# Fitting a Nanobody to Rpo4, Mutation by Mutation

The target is Rpo4, a DNA-directed RNA polymerase subunit from an unclassified Candidatus Bathyarchaeota archaeon; the sequence may cover one domain of it. The binder is a nanobody. Residues are numbered straight along each chain, not by an antibody scheme.

Target sequence: MQGDPLPYKVINSHPISNPEAKKILSSIGEENLDQFQKRTLDYTTKFSKVDAETAEKLIKELTTKFELTEVEAIEIVNCMPKTVEELRTFFAGGRRIIEMEKLNAIIDLLNAHSS

Starting nanobody: QVQLQESGGGLVQAGGSLRLSCAASGYTFGILATGWYRQAPGKEREFVAAISSGGGTNYADSVKGRFTISRDNAKNTVYLQMNSLKPEDTAVYYCAALGNLGQFYLYWGQGTQVTVSS

The two are predicted to dock like this:
Amino acid sequence: MQGDPLPYKVINSHPISNPEAKKILSSIGEENLDQFQKRTLDYTTKFSKVDAETAEKLIKELTTKFELTEVEAIEIVNCMPKTVEELRTFFAGGRRIIEMEKLNAIIDLLNAHSS
Amino acid sequence: QVQLQESGGGLVQAGGSLRLSCAASGYTFGILATGWYRQAPGKEREFVAAISSGGGTNYADSVKGRFTISRDNAKNTVYLQMNSLKPEDTAVYYCAALGNLGQFYLYWGQGTQVTVSS
Repeated sequence: MQGDPLPYKVINSHPISNPEAKKILSSIGEENLDQFQKRTLDYTTKFSKVDAETAEKLIKELTTKFELTEVEAIEIVNCMPKTVEELRTFFAGGRRIIEMEKLNAIIDLLNAHSS
Repeated sequence: QVQLQESGGGLVQAGGSLRLSCAASGYTFGILATGWYRQAPGKEREFVAAISSGGGTNYADSVKGRFTISRDNAKNTVYLQMNSLKPEDTAVYYCAALGNLGQFYLYWGQGTQVTVSS
């Protein structure tokens, strides 16, 4: 018996970058966090390379203009790689072949938003 | 992993009160904060209130003094008590939770409609 197509799947969760998590935790106020949450805030602060607004812009551009997956874009923005060699590791551990022109364009984008 | 279920929405007259509930199920140990967002027709989703797992709270300026967020840890449920409701509070209200499972995730409920009539 041939079944009907499944209805559209509603996605009720999504990953977010370290800078975005930092922003959410900071908005509650550090004085209002318990010890575990303060450690989490410290982690996101230490390992965020850009602020949340920049991270959101970069993830959007990486997923739309460069057609990366959301997970790839988040991992790249959490790391802010500086070289093509570093960047290549985010694509199936380096096994997915991305043309050099595209890799260079991504590095240029990241460098333009780096401090 | 985490599922959020809102309840308590409905139709209420201006000046009235309503209490929304957000029950969390699944792997709730990693939840760091739970909050409410709302979206009126034709507008962007906006922050309303949040409570951390340690009890700290934050509110949007437009709801301060009228809305109170609280948590019942035994029921894994977060509440939004909405008093002195105004027609501009009309929106779909969404529960959201920030979780950390080695990767940060933002979880969303399905939304519950609140309609405030004059």

The starting nanobody sits across target helices and a neighboring strand. From CDR1, Leu32 packs on the target's Phe36, and its backbone hydrogen-bonds to Gln37. In CDR2, Ser52 packs on Ile28 and bonds to the backbone of Asn32, Ser53 bonds to Gln37, and Asn58 bonds to the backbone of Ser27. CDR3 does the most. Leu98 packs on Ile24 and Leu25, while Phe104 fills a patch formed by Ile16, Asn18, Ala21, Thr40, Tyr43 and Thr44. Gln103, Tyr105, Leu106, Tyr107 and the framework residue Trp108 line up along target residues 12 to 16, with backbone pairing at Phe104, Leu106 and Trp108.

Structures and binding changes alike come from computation; nobody has measured them. Each mutant is compared with the reference, the best design so far.

## Serine 52 to lysine, glycine 56 to serine, asparagine 58 to tyrosine

In the reference, Ser52 packs on the target's Ile28 and bonds to Asn32's backbone, Gly56 only grazes Ile28 and Asn32, and Asn58 bonds to Ser27's backbone. Is the effect of these three mutations on affinity positive, negative, or null?

Negative, and by a large predicted margin; the reference stays. The model finds no placement it trusts, so the new contacts can't be read. Charge and bulk replacing small, neutral side chains may be the trouble, but the three mutations aren't separated.

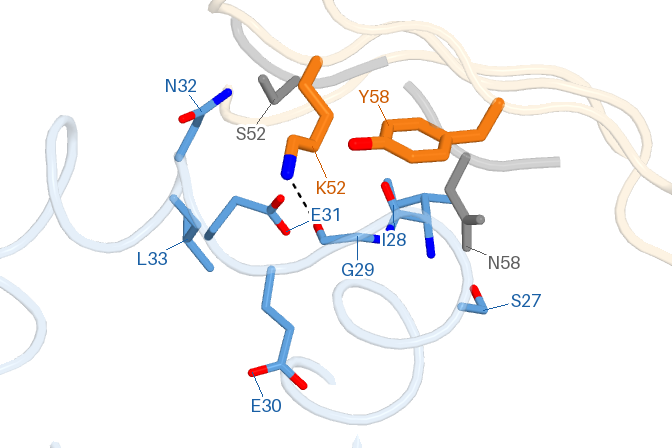
Serine 52 to lysine and asparagine 58 to tyrosine near the target's Ser27, Ile28 and Asn32; the old side chains are gray, the new ones orange and the target's residues blue. Dashes in these pictures mark polar contacts in a single prediction; only those that persist from model to model count as bonds in the text.

## Threonine 57 to histidine

Thr57 makes only slight contact with the target's Ile28 and Asn32. How would threonine 57 to histidine change the binder's engagement with the target?

It is predicted to strengthen engagement, and His57 joins the reference. The backbone at 57 now bonds to Asn32, and the binder's Ala50 packs on Ile28, while Ser52 gives up its bond to Asn32's backbone. The larger ring may help settle the loop, though a backbone bond doesn't show what the side chain itself contributes.

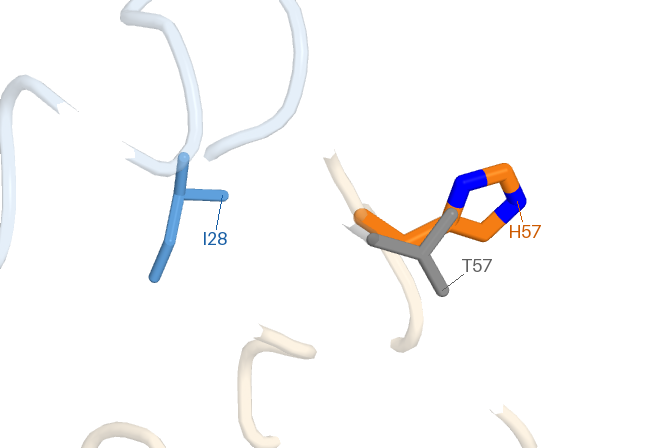
Threonine 57 to histidine, with the target's Ile28.

## Leucine 98 to alanine, tyrosine 107 to arginine

Leu98 packs on the target's Ile24 and Leu25, and Tyr107 packs on Ser13. True or false: leucine 98 to alanine with tyrosine 107 to arginine makes the binder a weaker binder of the target.

True; the predicted loss is large, and the reference is unchanged. Again there is no reliable pose to read. Alanine offers far less greasy surface than leucine, and arginine swaps an aromatic ring for a charge; either could hurt, and this mutant can't say which does.

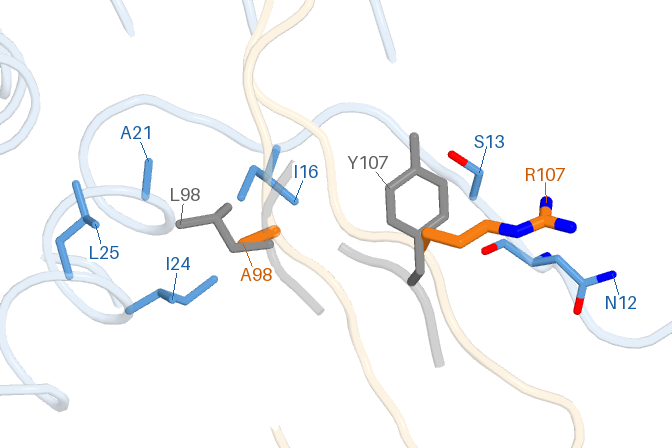
Leucine 98 to alanine and tyrosine 107 to arginine, with the target's Ser13, Ile24 and Leu25.

## Serine 53 to leucine, glycine 56 to phenylalanine, tyrosine 107 to serine

Ser53 bonds to the target's Gln37, Gly56 grazes Ile28 and Asn32, and Tyr107 packs on Ser13. Is the combined effect on affinity positive, negative, or null?

Negative, the model predicts, so none of the three is kept. Yet new contacts do appear: Leu53 packs on Phe36, Phe56 on Ile28, Gly29 and Glu30, and Ser107 bonds to Ser13. In exchange, the backbone bonds from Leu32 to Gln37 and from His57 to Asn32 disappear, as does Ser52's bond to Gln37. Perhaps the bulkier CDR2 loop gains surface at the cost of these polar contacts.

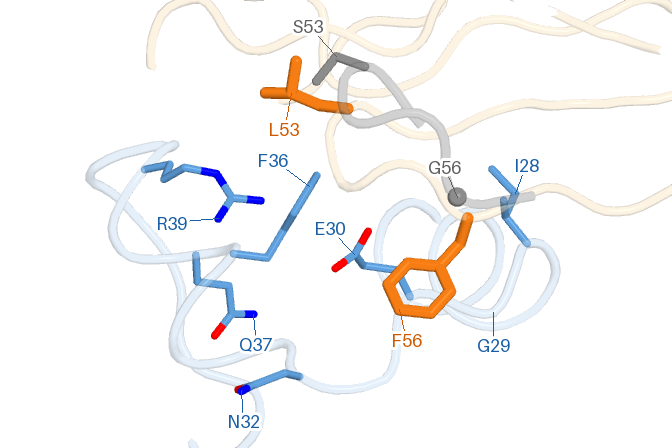
Serine 53 to leucine and glycine 56 to phenylalanine, with the target's Ile28, Glu30, Phe36 and Gln37.

## Leucine 32 to isoleucine, tyrosine 105 to tryptophan

Leu32 packs on the target's Phe36 and bonds through its backbone to Gln37; Tyr105 packs on His14 and Pro15. How would this pair of mutations change the binder's engagement with the target?

It strengthens engagement, by prediction, and both mutations enter the reference. Trp105 reaches Ser13 as well as His14 and Pro15, and Phe104 now packs on Tyr43. Ile32 keeps the backbone bond but loses Phe36. Tryptophan's larger aromatic surface is a plausible source of the gain, though the pair is untested separately here.

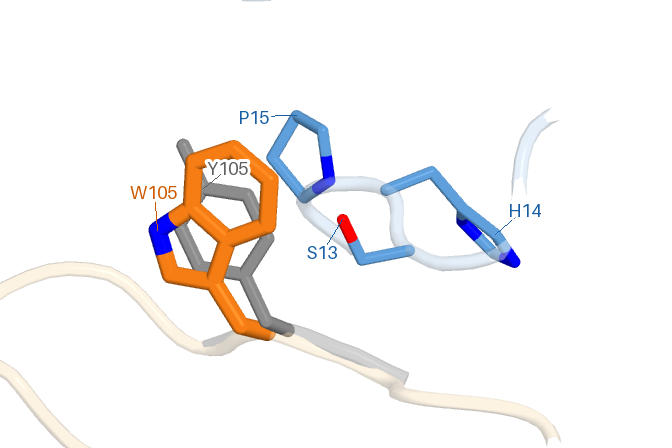
Tyrosine 105 to tryptophan, with the target's Ser13, His14 and Pro15.

## Glycine 56 to phenylalanine, leucine 98 to isoleucine

Gly56 barely meets the target's Ile28 and Asn32, while Leu98 packs on Ile24 and Leu25. True or false: these two mutations together make the binder a weaker binder of the target.

True, according to the prediction, and the reference holds. Phe56 packs on Asn32, and Ile98 shifts to Ile16, Ala21 and Ile24, leaving Leu25. Trp108 loses its bond to His14, and Ser52 and Ser53 lose theirs to Gln37, although Ser53 picks up Asp34. Isoleucine is as greasy as leucine but branched differently, which may suit this spot less well; phenylalanine 56 may equally be to blame.

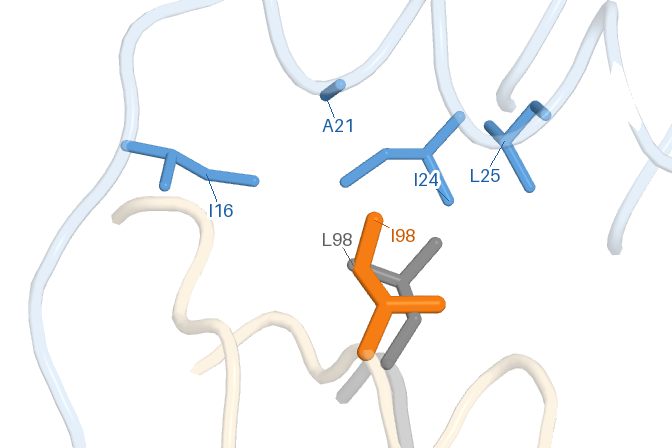
Leucine 98 to isoleucine, with the target's Ile16, Ala21, Ile24 and Leu25.

## Serine 53 to asparagine, asparagine 58 to threonine, phenylalanine 104 to tyrosine

Ser53 bonds to the target's Gln37. Asn58 bonds to Ser27's backbone and packs on Ile28. Phe104 pairs with Ile16 through the backbone and packs on Ile16, Ala21, Thr40, Tyr43 and Thr44. Is the effect of the three mutations on affinity positive, negative, or null?

Negative, with a large predicted drop; the reference stands. Asn53 only brushes Gln37, Thr58 keeps Ile28 but not the bond to Ser27, and Tyr104 loses Tyr43 while touching Asn18. Gln103 also loses its bond to Ile16's backbone. The lost polar contacts are a likely part of the cost, but no single mutation can be blamed from this mutant.

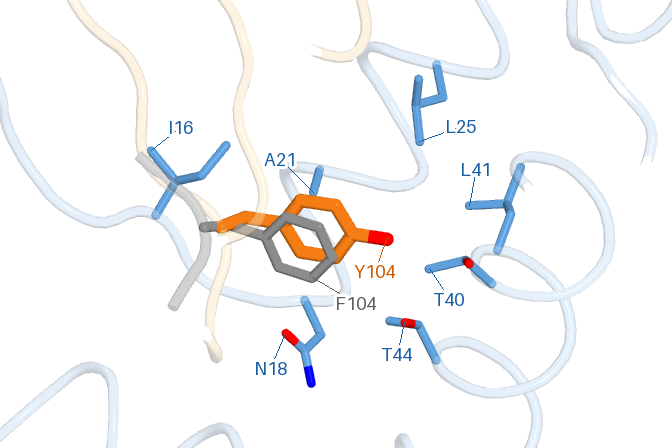
Phenylalanine 104 to tyrosine, with the target's Ile16, Asn18, Ala21, Thr40 and Thr44.

## Leucine 98 to threonine

Leu98 is packed against the target's Ile24 and Leu25. How would leucine 98 to threonine change the binder's engagement with the target?

It weakens engagement greatly, by prediction, and Leu98 stays. Thr98 has only a faint contact with Ile24. Ile32 moves onto Leu25 and Ser52 bonds to Asn32's backbone, but these don't make up the difference. Because this mutation stands alone, the loss belongs to it: a smaller, more polar side chain probably serves this greasy patch poorly.

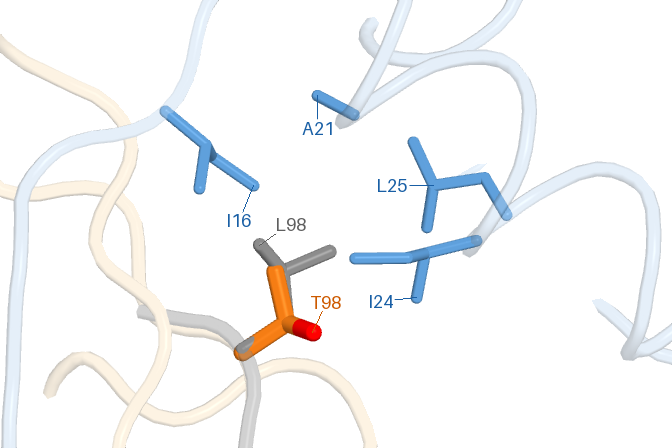
Leucine 98 to threonine, with the target's Ile16, Ala21, Ile24 and Leu25.

## Phenylalanine 104 to tyrosine

Phe104 packs on the target's Ile16, Ala21, Thr40, Tyr43 and Thr44, with backbone pairing to Ile16. True or false: phenylalanine 104 to tyrosine makes the binder a weaker binder of the target.

True; it is predicted to become weaker, and Phe104 remains. Tyr104 keeps every one of those contacts, and Ser53 even gains a bond to Asp34, so the contacts don't explain the loss. The added hydroxyl may be unwelcome in a largely nonpolar setting.

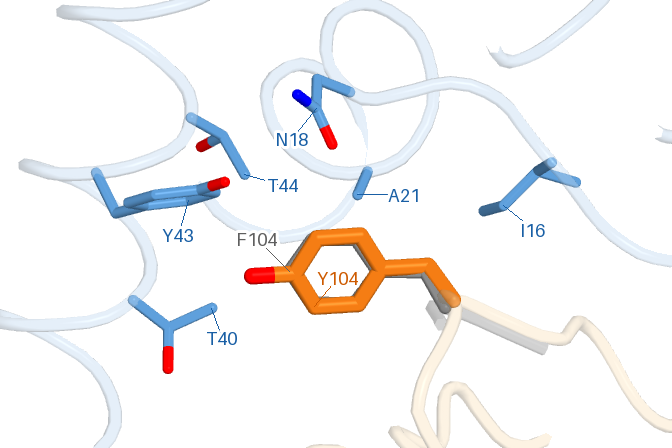
Phenylalanine 104 to tyrosine, with the target's Ile16, Ala21, Thr40, Tyr43 and Thr44.

## Isoleucine 32 to leucine

Ile32 touches the target through a backbone bond to Gln37. Is the effect of isoleucine 32 to leucine on affinity positive, negative, or null?

Null, as far as the model can tell, so the reference keeps Ile32. Leu32 recovers packing on Phe36 but loses the backbone bond to Gln37, and the two changes may roughly cancel. It also hints that Trp105, not Ile32, brought most of the earlier predicted gain.

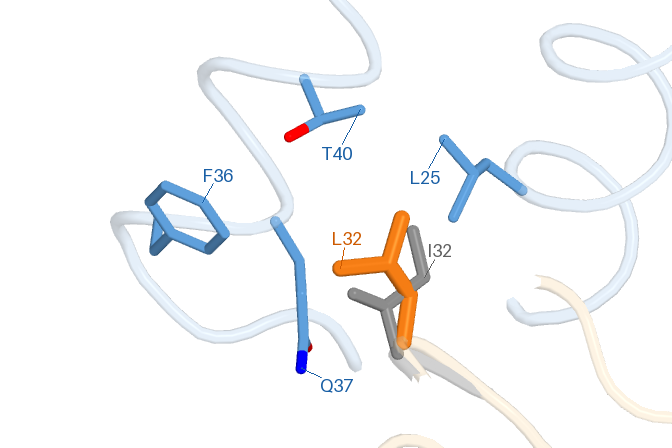
Isoleucine 32 to leucine, with the target's Phe36, Gln37 and Thr40.

## Isoleucine 32 to leucine, serine 52 to threonine, serine 53 to proline

Ile32 bonds through its backbone to the target's Gln37, and Ser52 and Ser53 each bond to Gln37 as well. How would these three mutations change the binder's engagement with the target?

They strengthen it, by prediction, and all three join the reference. Leu32 now packs on Phe36 and Thr40 and keeps its backbone bond. Thr52 packs on Ile28 and Gln37, while Pro53 hardly meets Gln37. Since leucine 32 alone changes little, the gain probably depends on positions 52 and 53, where threonine's extra methyl may favor packing; their shares remain unknown.

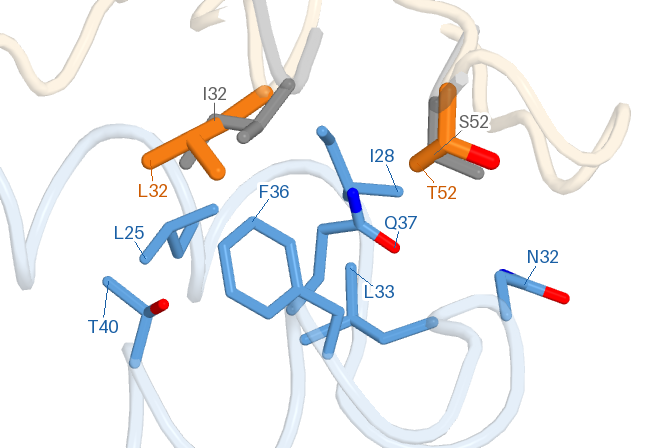
Isoleucine 32 to leucine and serine 52 to threonine, with the target's Ile28, Phe36, Gln37 and Thr40.

## Threonine 52 to phenylalanine, proline 53 to glycine, asparagine 58 to alanine

Thr52 packs on the target's Ile28 and Gln37, Pro53 lightly touches Gln37, and Asn58 bonds to Ser27's backbone and packs on Ile28. True or false: this trio makes the binder a weaker binder of the target.

True, and the predicted weakening is large; the reference is untouched. Phe52 adds Leu33 to its contacts, but Ala58 can't bond to Ser27 through its side chain, and His57's backbone bond to Asn32 goes too. The missing amide at 58 probably contributes, in a share this mutant leaves open.

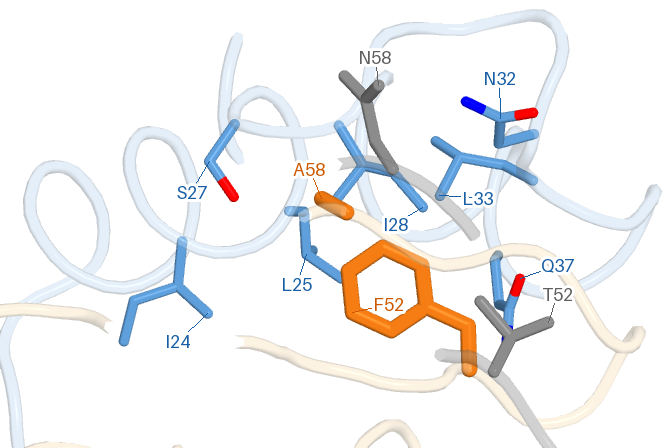
Threonine 52 to phenylalanine and asparagine 58 to alanine, with the target's Ser27, Ile28, Leu33 and Gln37.

## Phenylalanine 104 to glutamine

Phe104 packs on the target's Ile16, Ala21, Thr40, Tyr43 and Thr44 and pairs with Ile16's backbone. Is the effect of phenylalanine 104 to glutamine on affinity positive, negative, or null?

Negative, the prediction says, and Phe104 is retained. Gln104 keeps the backbone pairing, Ile16 and Ala21, but loses Thr40, Tyr43 and Thr44. Neighboring Gln103 also lets go of Pro15 and Ile16. A polar chain without an aromatic ring is likely a poor filler here.

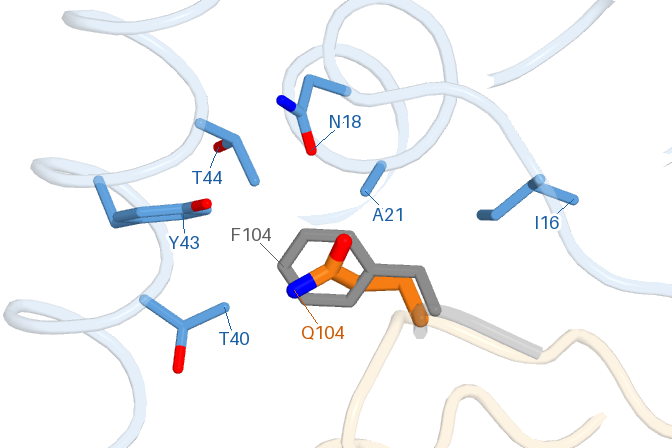
Phenylalanine 104 to glutamine, with the target's Ile16, Ala21, Thr40, Tyr43 and Thr44.

## Proline 53 to aspartate, leucine 98 to tyrosine, glutamine 103 to asparagine

Pro53 lightly touches the target's Gln37, Leu98 packs on Ile24 and Leu25, and Gln103 packs on Pro15 and bonds to Ile16's backbone. How would these mutations change the binder's engagement with the target?

They weaken it, with a large predicted loss, and the reference carries on. Tyr98 actually touches more, adding Ile16 and Ala21, but Asp53 and Asn103 hold no lasting contact, and Phe104 loses Tyr43. Asparagine's shorter side chain may not reach where glutamine did, though the three effects are mixed.

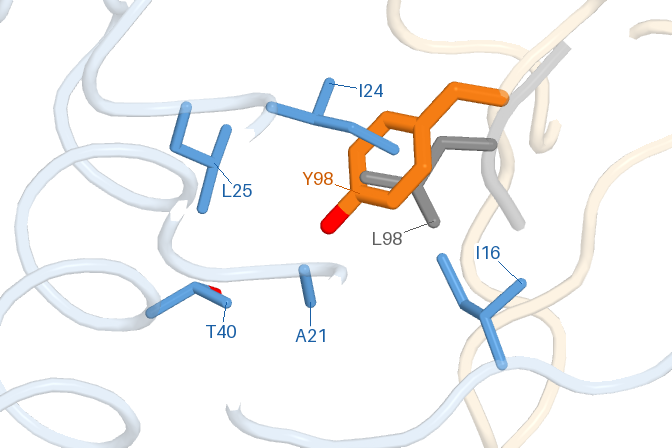
Leucine 98 to tyrosine, with the target's Ile16, Ala21, Ile24 and Leu25.

## Asparagine 58 to phenylalanine, phenylalanine 104 to isoleucine, leucine 106 to glutamine

Asn58 bonds to the target's Ser27 backbone and packs on Ile28. Phe104 fills its patch from Ile16 to Thr44. Leu106 pairs with His14 through the backbone and packs on His14 and Ile24. True or false: these mutations make the binder a weaker binder of the target.

True, by a large predicted margin, so the reference stays. The model gives no dependable pose, hence no new contacts to interpret. The swaps remove an amide, an aromatic ring and a greasy chain from contacting positions, and any of these losses could matter.

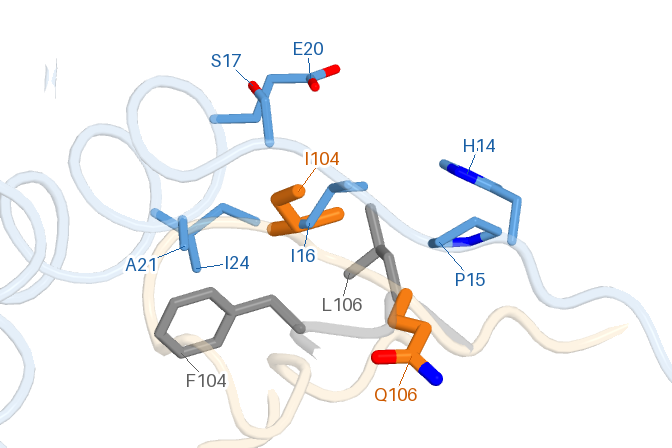
Phenylalanine 104 to isoleucine and leucine 106 to glutamine, laid onto the earlier design's pose, with the target's His14, Ile16, Ala21 and Ile24.

## Threonine 52 to arginine, asparagine 58 to tyrosine, tyrosine 107 to phenylalanine

Thr52 packs on the target's Ile28 and Gln37, Asn58 bonds to Ser27's backbone and packs on Ile28, and Tyr107 packs on Ser13. Is the effect of the trio on affinity positive, negative, or null?

Negative, and strongly so in the prediction; nothing carries forward. Arg52 bonds to Asn32's backbone and packs on Asn32, Leu33 and Gln37, but leaves Ile28. Tyr58 packs on Ser27 and Ile28 without the old bond, and Phe107 still packs on Ser13. Gln103 loses its bond to Ile16's backbone. Arginine's charge and size may disturb the fit, but the trio hides each part.

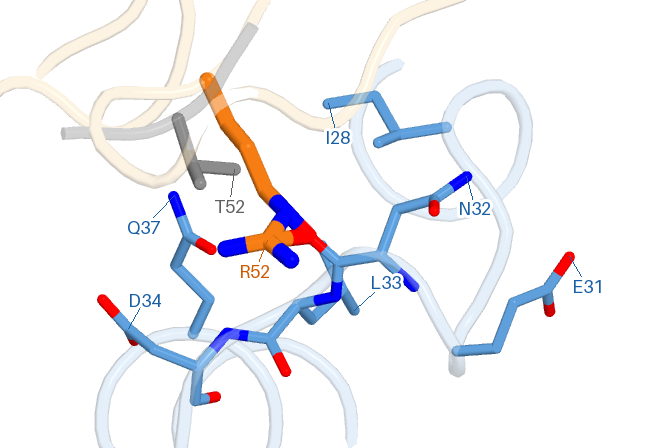
Threonine 52 to arginine, with the target's Ile28, Asn32, Leu33 and Gln37.

## Glycine 56 to tyrosine, histidine 57 to tyrosine, asparagine 58 to aspartate

Gly56 skims the target's Ile28 and Asn32, His57 bonds through its backbone to Asn32, and Asn58 bonds to Ser27's backbone and packs on Ile28. How would these mutations change the binder's engagement with the target?

They are predicted to weaken it greatly, and the reference stands. No trustworthy pose emerges. Two bulky rings and a negative charge arrive side by side, which may be more than this loop tolerates.

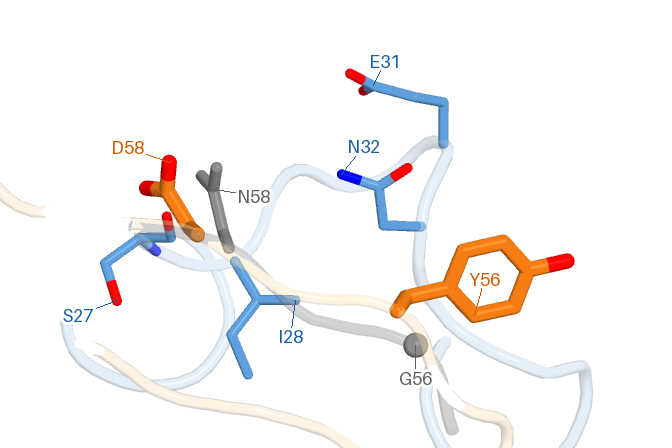
Glycine 56 to tyrosine and asparagine 58 to aspartate, with the target's Ser27, Ile28 and Asn32.

## The best design

The best design overall is the reference that emerges from isoleucine 32 to leucine with serine 52 to threonine and serine 53 to proline. Against the start it carries Thr52, Pro53, His57 and Trp105, with Leu32 back in place, and its predicted binding is far stronger.

Final nanobody: QVQLQESGGGLVQAGGSLRLSCAASGYTFGILATGWYRQAPGKEREFVAAITPGGGHNYADSVKGRFTISRDNAKNTVYLQMNSLKPEDTAVYYCAALGNLGQFWLYWGQGTQVTVSS

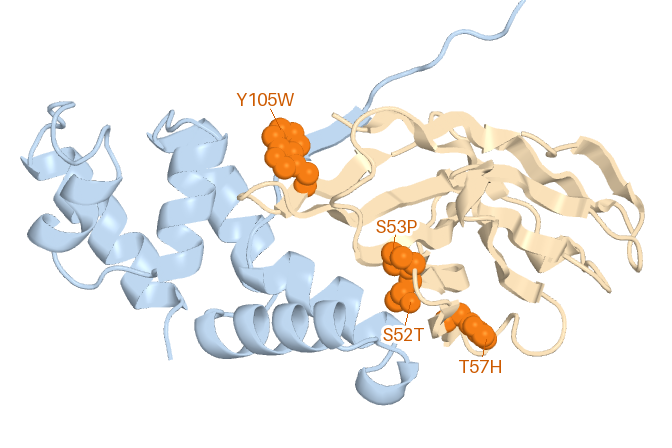
The whole final complex, target pale blue and binder pale orange, with the side chains that differ from the start as orange spheres.

## What this target wants from a binder

The predictions favor a greasy CDR3 core. Position 98 wants leucine: threonine alone is costly, and alanine, isoleucine and tyrosine all appear in weaker mutants, though in company. Position 104 wants phenylalanine, since tyrosine and glutamine each weaken binding on their own. Along the target's strand, tryptophan at 105 looks favorable for packing on Ser13, His14 and Pro15. Keeping Gln103, Leu106 and Tyr107 is the cautious choice, as their replacements were tried only in groups.

In CDR2, the predictions favor asparagine at 58, where its side chain bonds to Ser27's backbone; every replacement falls in a weaker mutant, always with other mutations. Histidine at 57 helps by itself. Threonine at 52 and proline at 53 help as part of a set, while lysine, arginine and phenylalanine at 52 all sit in losing sets. Glycine at 56 is best left small, with the same doubt. Position 32 accepts leucine or isoleucine about equally.

What to avoid, on these predictions, is polarity in the patch around Ile24, Leu25 and Tyr43, and charge or bulk in the CDR2 loop. Extra contacts alone are a poor guide: several mutants gain them and still lose predicted affinity.